Side-chain edits in a minibinder against a RelE/StbE family toxin

The target is a RelE/StbE family addiction module toxin.

Target sequence: MAPTTYDIYYTVQAAEARDRLDDRQRNAFDKGMAMLARDPFLSVSRPISSTGDDRTIRLTQNILVEYTVSRGRLLIFIVEVFNDKDVLITEE

Starting binder sequence: QRITKKGGNVSVFSKEYNAGVFINKNNEPWIYFDEEEEYDEEELYRRRKEIYENLRSSAYLLVKEGYISESVARDLVLMAYYLLFA

Predicted complex (target, then binder):
């Protein structure tokens, strides 16, 4: 049996959000992507569309990833990377 | 080990290992742990194994008590493996 591994691509905004992650968060994100590439339909992932191809997965306390899957092309498009730390912009 | 329920959030957290399994109000499961960088390689591996076993035990406590399915627990354990050892 050959393992199926999906190729991962990013929207511009998802890549920018990924690049803003600190070192610890980025390490967790990269390992999460490796896991997702082997199976984008894990039970810890949640569908957000009727086909189940648009999904979210929470990797750590602060990182939520929205992605879409092209089964026929074995592609994952990372649409958004949400980091709860990005919402705090005040000095107080 | 015990299950904490606060404001729609559910968790099993170990203060000893600084690690836990969480389910938020949107029913999104995730894991947390924190590691100190001061361990040598052998001690770090031993601690990672202990954290992994604690996370696995915590996930299956949530299965036993009806908060998550076995398939979710297996995938949480897989996630713990990736984060700790991959």
């Amino acid at each position: 049996m050959a393992p199926t591994t999906y190729d991962i691509y990013y929207t511009v905004q998802a890549a920018e959000a990924r690049d803003r992650l600190d070192d610890r968060q980025r390490n967790a994100f990269d390992k999460g992507m490796a896991m997702l590439a082997r199976d984008p339909f894990l039970s810890v992932s949640r569908p957000i569309s009727s086909t189940g191809d648009d999904r979210t997965i929470r990797l750590t306390q602060n990182i939520l990833v929205e992605y879409t899957v092209s089964r026929g092309r074995l592609l994952i498009f990372i649409v958004e990377v949400f980091n709860d730390k990005d919402v705090l912009i005040t000095e107080e | 080990q015990r299950i904490t329920k606060k404001g729609g959030n559910v968790s099993v957290f170990s203060k000893e290992y600084n690690a836990g399994v969480f389910i938020n109000k949107n029913n999104e499961p995730w894991i947390y742990f924190d590691e100190e960088e001061e361990y040598d390689e052998e001690e770090l591996y031993r601690r990672r194994k202990e954290i992994y076993e604690n996370l696995r035990s915590s996930a299956y406590l949530l299965v036993k008590e009806g908060y998550i399915s076995e398939s979710v627990a297996r995938d949480l354990v897989l996630m713990a493996y990736y984060l700790l050892f991959a």

All structures here are computed, so read every effect on binding as a prediction rather than a measurement.

The first mutant changes binder Glu28 to Val. This glutamate, on strand 4, rests against target Arg46 and forms a salt bridge with target Arg58. After the edit, the binder is predicted to show about the same affinity as the starting design, which remains the current lead. Valine keeps the Arg46 contact without the salt bridge, suggesting that this charge pair adds little.

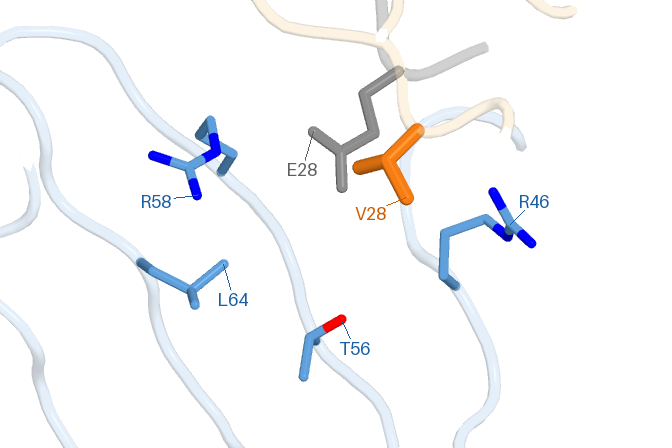
Glu28 to Val near target Arg46, Thr56, Arg58 and Leu64, with the old side chain gray, the new one orange and target residues blue. Throughout, dashed lines are the polar contacts of just the one model drawn; the discussion ignores those that don't recur across predictions.

On the same strand, Trp30 to Asp replaces a ring that lies against target Arg58. The predicted change in binding is a large decrease. No reliable bound arrangement emerges. Although aspartate could pair with arginine, the site probably needs the broad surface of tryptophan.

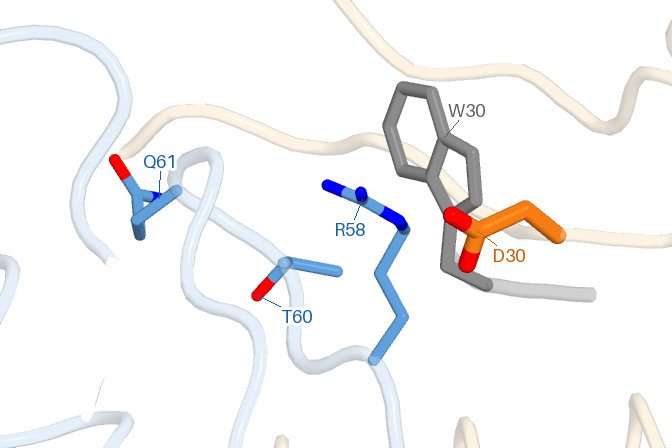
Trp30 to Asp, with target Arg58, Thr60 and Gln61.

In binder helix 2, Met79 touches target Met35, Val44 and Ile57. Changing Met79 to Leu would probably leave binding about the same, and the lead keeps methionine. Leucine meets target Met35 and Leu59, so a similar hydrophobic side chain seems able to serve this patch.

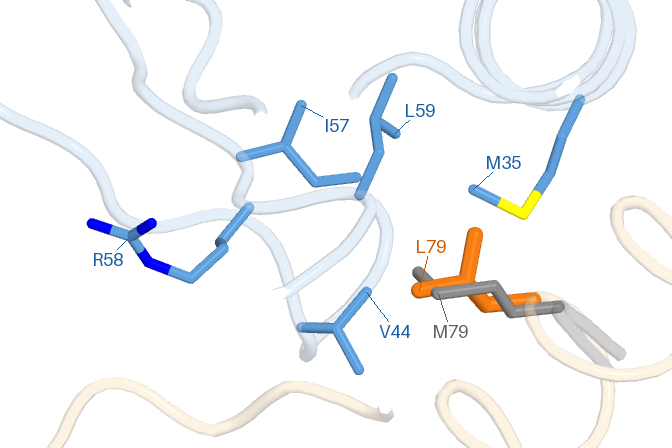
Met79 to Leu, with target Met35, Val44, Ile57, Arg58 and Leu59.

Leu61 to Ile alters a helix 1 residue with no lasting target contact. This mutant is a comparable predicted hit to the current lead and is set aside. Isoleucine also stays clear of the target, which likely explains the tie.

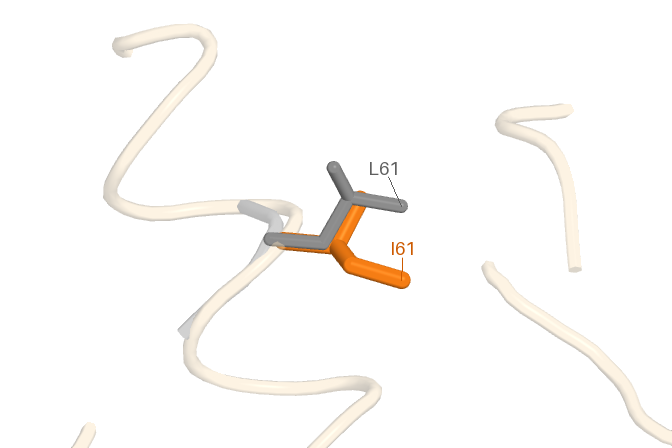
Leu61 to Ile, with no target residue close enough to draw.

The next mutant pairs Val72 to Thr with Tyr82 to Phe in helix 2. The valine contacts target Ser43, and the tyrosine target Ala34 and Met35. After these edits, the binder is expected to show a large loss in affinity. The complex cannot be modelled with confidence. Adding a hydroxyl at one site or removing it at the other could be responsible.

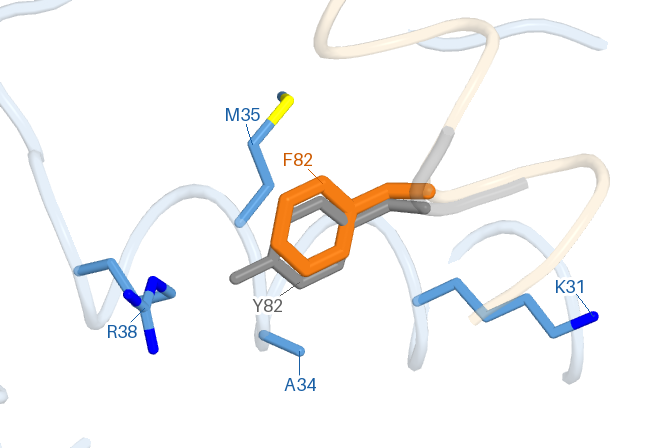
Tyr82 to Phe, with target Lys31, Ala34, Met35 and Arg38.

Leu78 to Lys replaces a helix 2 side chain that sits against target Met35. The computed effect on binding is a decrease. Lysine only grazes target Leu42, and binder Val72 loses its contact with target Ser43. A charged group appears poorly suited to this nonpolar surface.

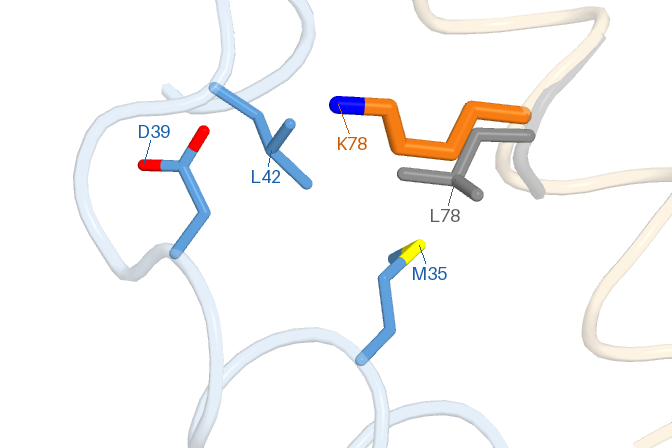
Leu78 to Lys, with target Met35, Asp39 and Leu42.

Binder Asp75, also in helix 2, nestles against Leu42 and Val44 in a target loop and hydrogen bonds to the backbone of Ser43 between them. Changing Asp75 to Glu would probably compromise binding severely. The mutant has no dependable placement on the target. Since the charge is unchanged, the extra length may carry the carboxylate past its backbone partner.

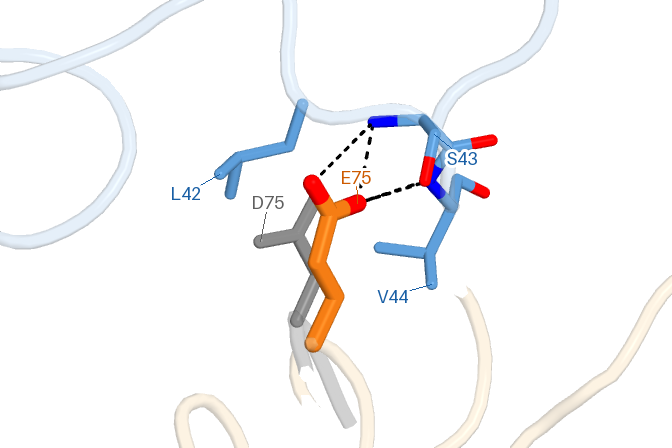
Asp75 to Glu, with target Leu42, Ser43 and Val44.

Pro29 to Ala edits a strand 4 residue that leans on target Val44. This mutant is a much stronger predicted hit and becomes the current lead. Alanine only brushes target Val44 and Arg58, but other binder residues gain: Glu28 forms a salt bridge with target Arg46, Asp75 hydrogen bonds to the backbone of target Val44, and Met79 reaches target Gly32. Proline constrains the backbone and lacks an amide hydrogen, so removing it may let the strand and its neighbors settle better.

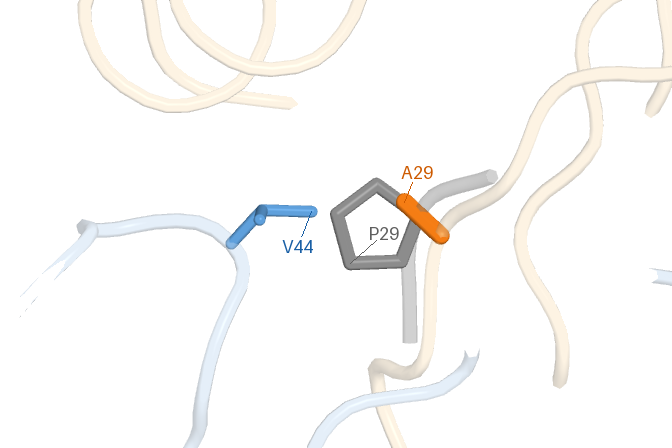
Pro29 to Ala, with target Val44.

Asn27 to Glu and Ala29 to Met come together on strand 4, where the asparagine lightly touches target Arg46 and the alanine target Val44 and Arg58. After both edits, the binder is predicted to lose affinity relative to the current lead. Glu27 forms a salt bridge with target Arg46 while binder Glu28 loses its own, and Met29 skims target Ser43, Val44 and Arg58. Helix 2 gains some contacts and loses others, including the bond from Asp75 to the target Val44 backbone. Either competition for the arginine or added bulk could be the cause.

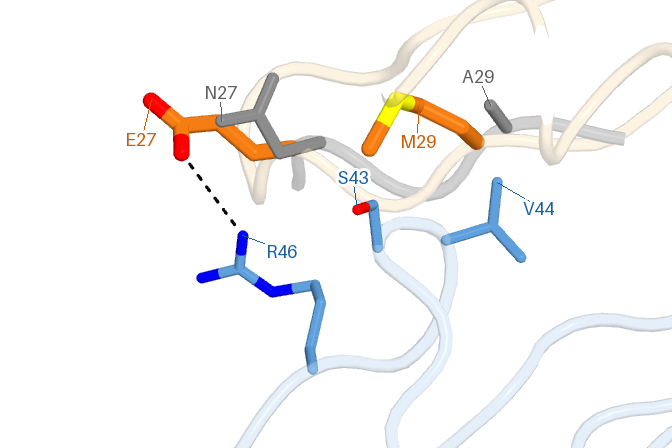
Asn27 to Glu and Ala29 to Met, with target Ser43, Val44 and Arg46.

Another mutant combines Lys15 to Tyr, at a loop position touching target Glu92, with Leu78 to Tyr, beside target Met35. The modelled change in binding is a steep decrease. Tyr15 hardly reaches target Glu91, while Tyr78 still meets Met35. Binder Leu83 gains a backbone hydrogen bond to target Lys31, and binder Met79 leaves target Gly32. Lost charge attraction or crowding along the helix may contribute, but the edits cannot be separated.

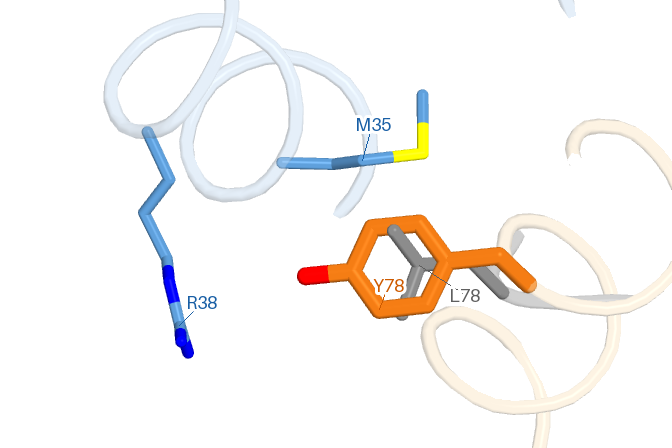
Leu78 to Tyr, with target Met35 and Arg38.

Phe22 to Ala trims a strand 3 ring that grazes target Gln61, while Asp75 to Asn neutralizes the group bonded to the backbone of target Ser43 and Val44. Made together, these edits would probably weaken binding greatly. No trustworthy complex results. An amide may hold the loop less well, or the missing ring may loosen the binder's fold.

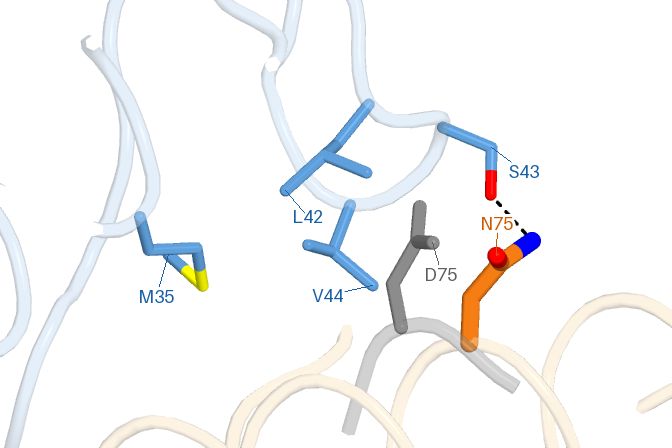
Asp75 to Asn, with target Met35, Leu42, Ser43 and Val44.

Asp34 to Tyr changes a strand 4 residue that forms a salt bridge with target Arg24. The mutant is predicted to be a comparable hit, so the current lead stands. Tyrosine lies against the arginine, perhaps making up in packing what it loses in charge.

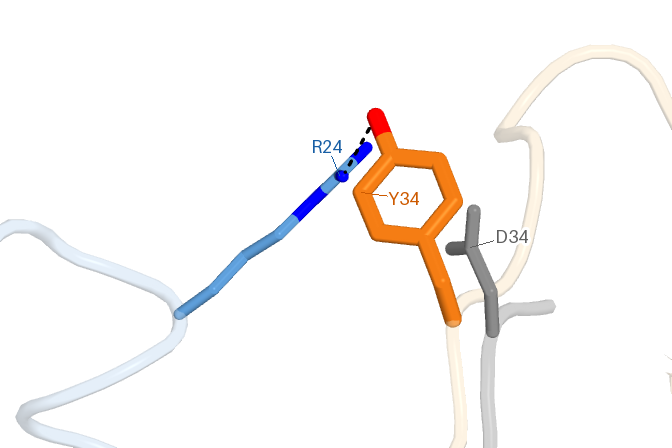
Asp34 to Tyr, with target Arg24.

Next, Phe33 to Val accompanies Ala86 to Val. Phe33, on strand 4, makes a backbone hydrogen bond to target Arg24, and Ala86, at the binder's C terminus, brushes target Lys31. After these edits, the binder is expected to gain affinity, and both enter the current lead. Val33 has no steady target contact, Val86 still only brushes Lys31, and binder Met79 loses target Gly32. These contacts do not explain the gain.

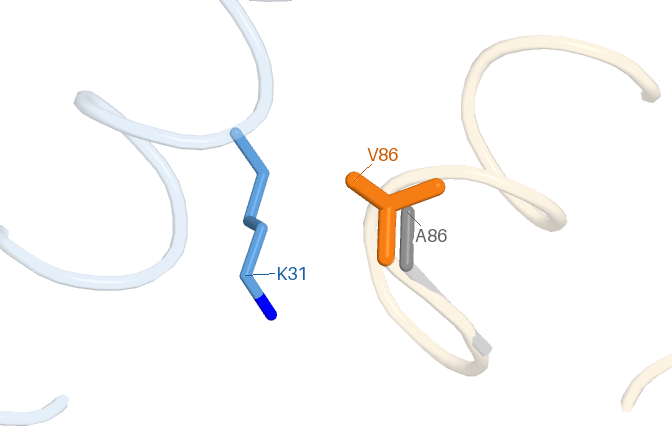
Ala86 to Val, with target Lys31.

Asp34 to Tyr returns on this lead, where the aspartate both lies against target Arg24 and pairs with its charge. The predicted change in binding is essentially none, and aspartate stays. Tyrosine again rests on Arg24, and binder Glu35 adds a backbone hydrogen bond to it, possibly offsetting the lost salt bridge.

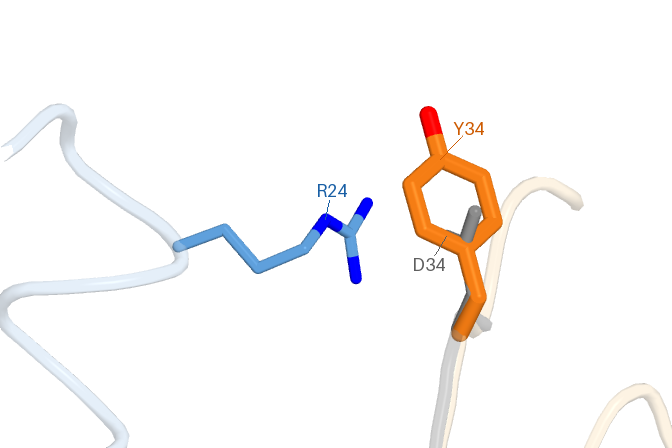
Asp34 to Tyr, with target Arg24.

Asp75 to Ile puts a branched hydrocarbon where the carboxylate bonds to the backbone of target Ser43 and Val44. If this edit were made, binding would probably suffer badly. The bound position is uncertain, plausibly because an isoleucine side chain cannot accept hydrogen bonds.

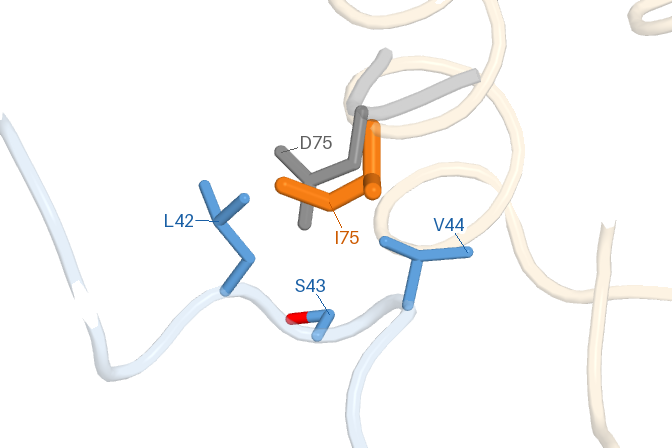
Asp75 to Ile laid onto the earlier design's pose, with target Leu42, Ser43 and Val44.

Asp34 to Trp swaps the salt bridge partner of target Arg24 for a large ring. This binder is a computed hit on a par with the current lead and is not carried forward. Tryptophan keeps contact with Arg24, again suggesting that charge is optional here.

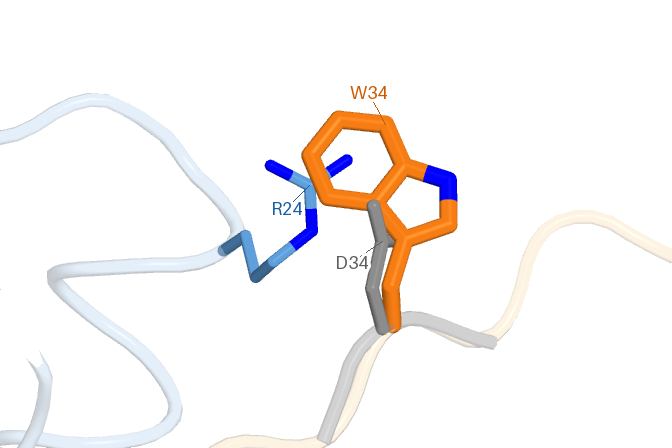
Asp34 to Trp, with target Arg24.

Asp75 to Leu replaces the residue that touches target Leu42 and Val44 and bonds to their loop's backbone. After this edit, the binder is predicted to show far lower affinity. No convincing bound structure appears. Hydrophobic neighbors seem unable to compensate for the missing carboxylate.

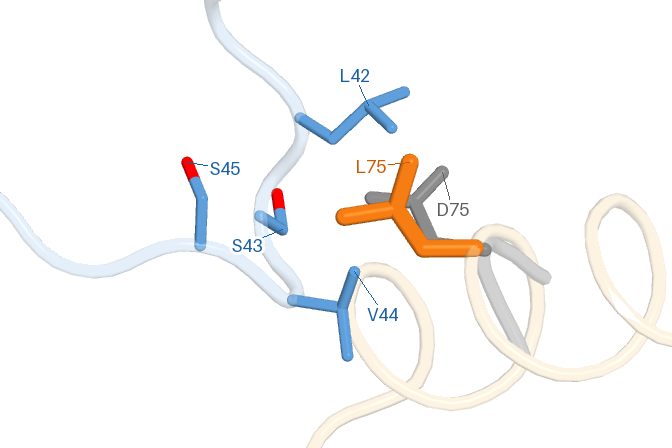
Asp75 to Leu laid onto the earlier design's pose, with target Leu42, Ser43, Val44 and Ser45.

Tyr32 to Glu alters a strand 4 residue with no persistent target contact. The predicted change in binding is an increase, making this mutant the current lead. Glutamate forms a salt bridge with target Arg24, rests against target Thr60 and hydrogen bonds to the backbone of target Gln61. A flexible acidic side chain seems to suit this polar, basic patch better than the ring.

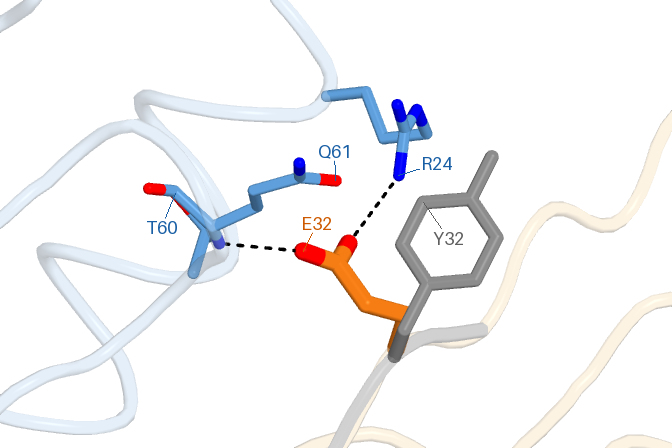
Tyr32 to Glu, with target Arg24, Thr60 and Gln61.

The best design overall carries Pro29 to Ala, Tyr32 to Glu, Phe33 to Val and Ala86 to Val. Its interface is modelled with confidence, and its predicted binding is far better than that of the start.

Final binder sequence: QRITKKGGNVSVFSKEYNAGVFINKNNEAWIEVDEEEEYDEEELYRRRKEIYENLRSSAYLLVKEGYISESVARDLVLMAYYLLFV

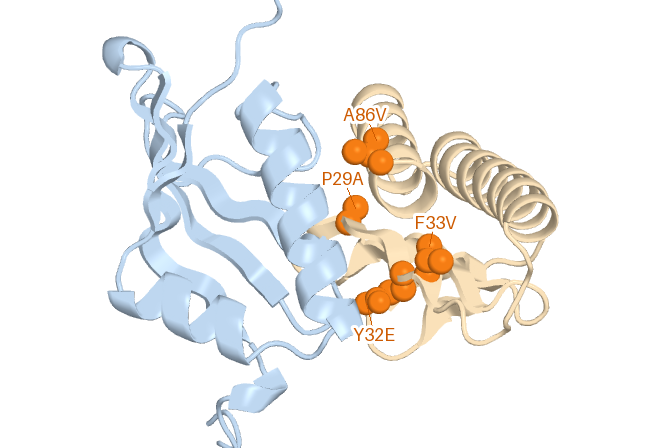
The final complex, with the target pale blue, the binder pale orange and side chains that differ from the start as orange spheres.

Against this target, the predictions favor an interface carried by binder helix 2 and strand 4. On the helix, they favor a short carboxylate at position 75, facing the backbone of target Ser43 and Val44; Glu, Ile and Leu each fare far worse, as does Asn in a double mutant. Binder positions 78 and 79 suit aliphatic or similar nonpolar side chains around target Met35, with Leu at 78 and Met or Leu at 79. Lysine at 78 is best avoided, and binder Val72 and Tyr82 are safest kept, although they are tested only together.

On the strand, the predictions favor Ala over Pro at 29, the broad ring of Trp30 against target Arg58, and an acidic Glu32 reaching target Arg24. Binder positions 28 and 34 tolerate losing their charge, while Val33 is supported only together with the terminal Val86.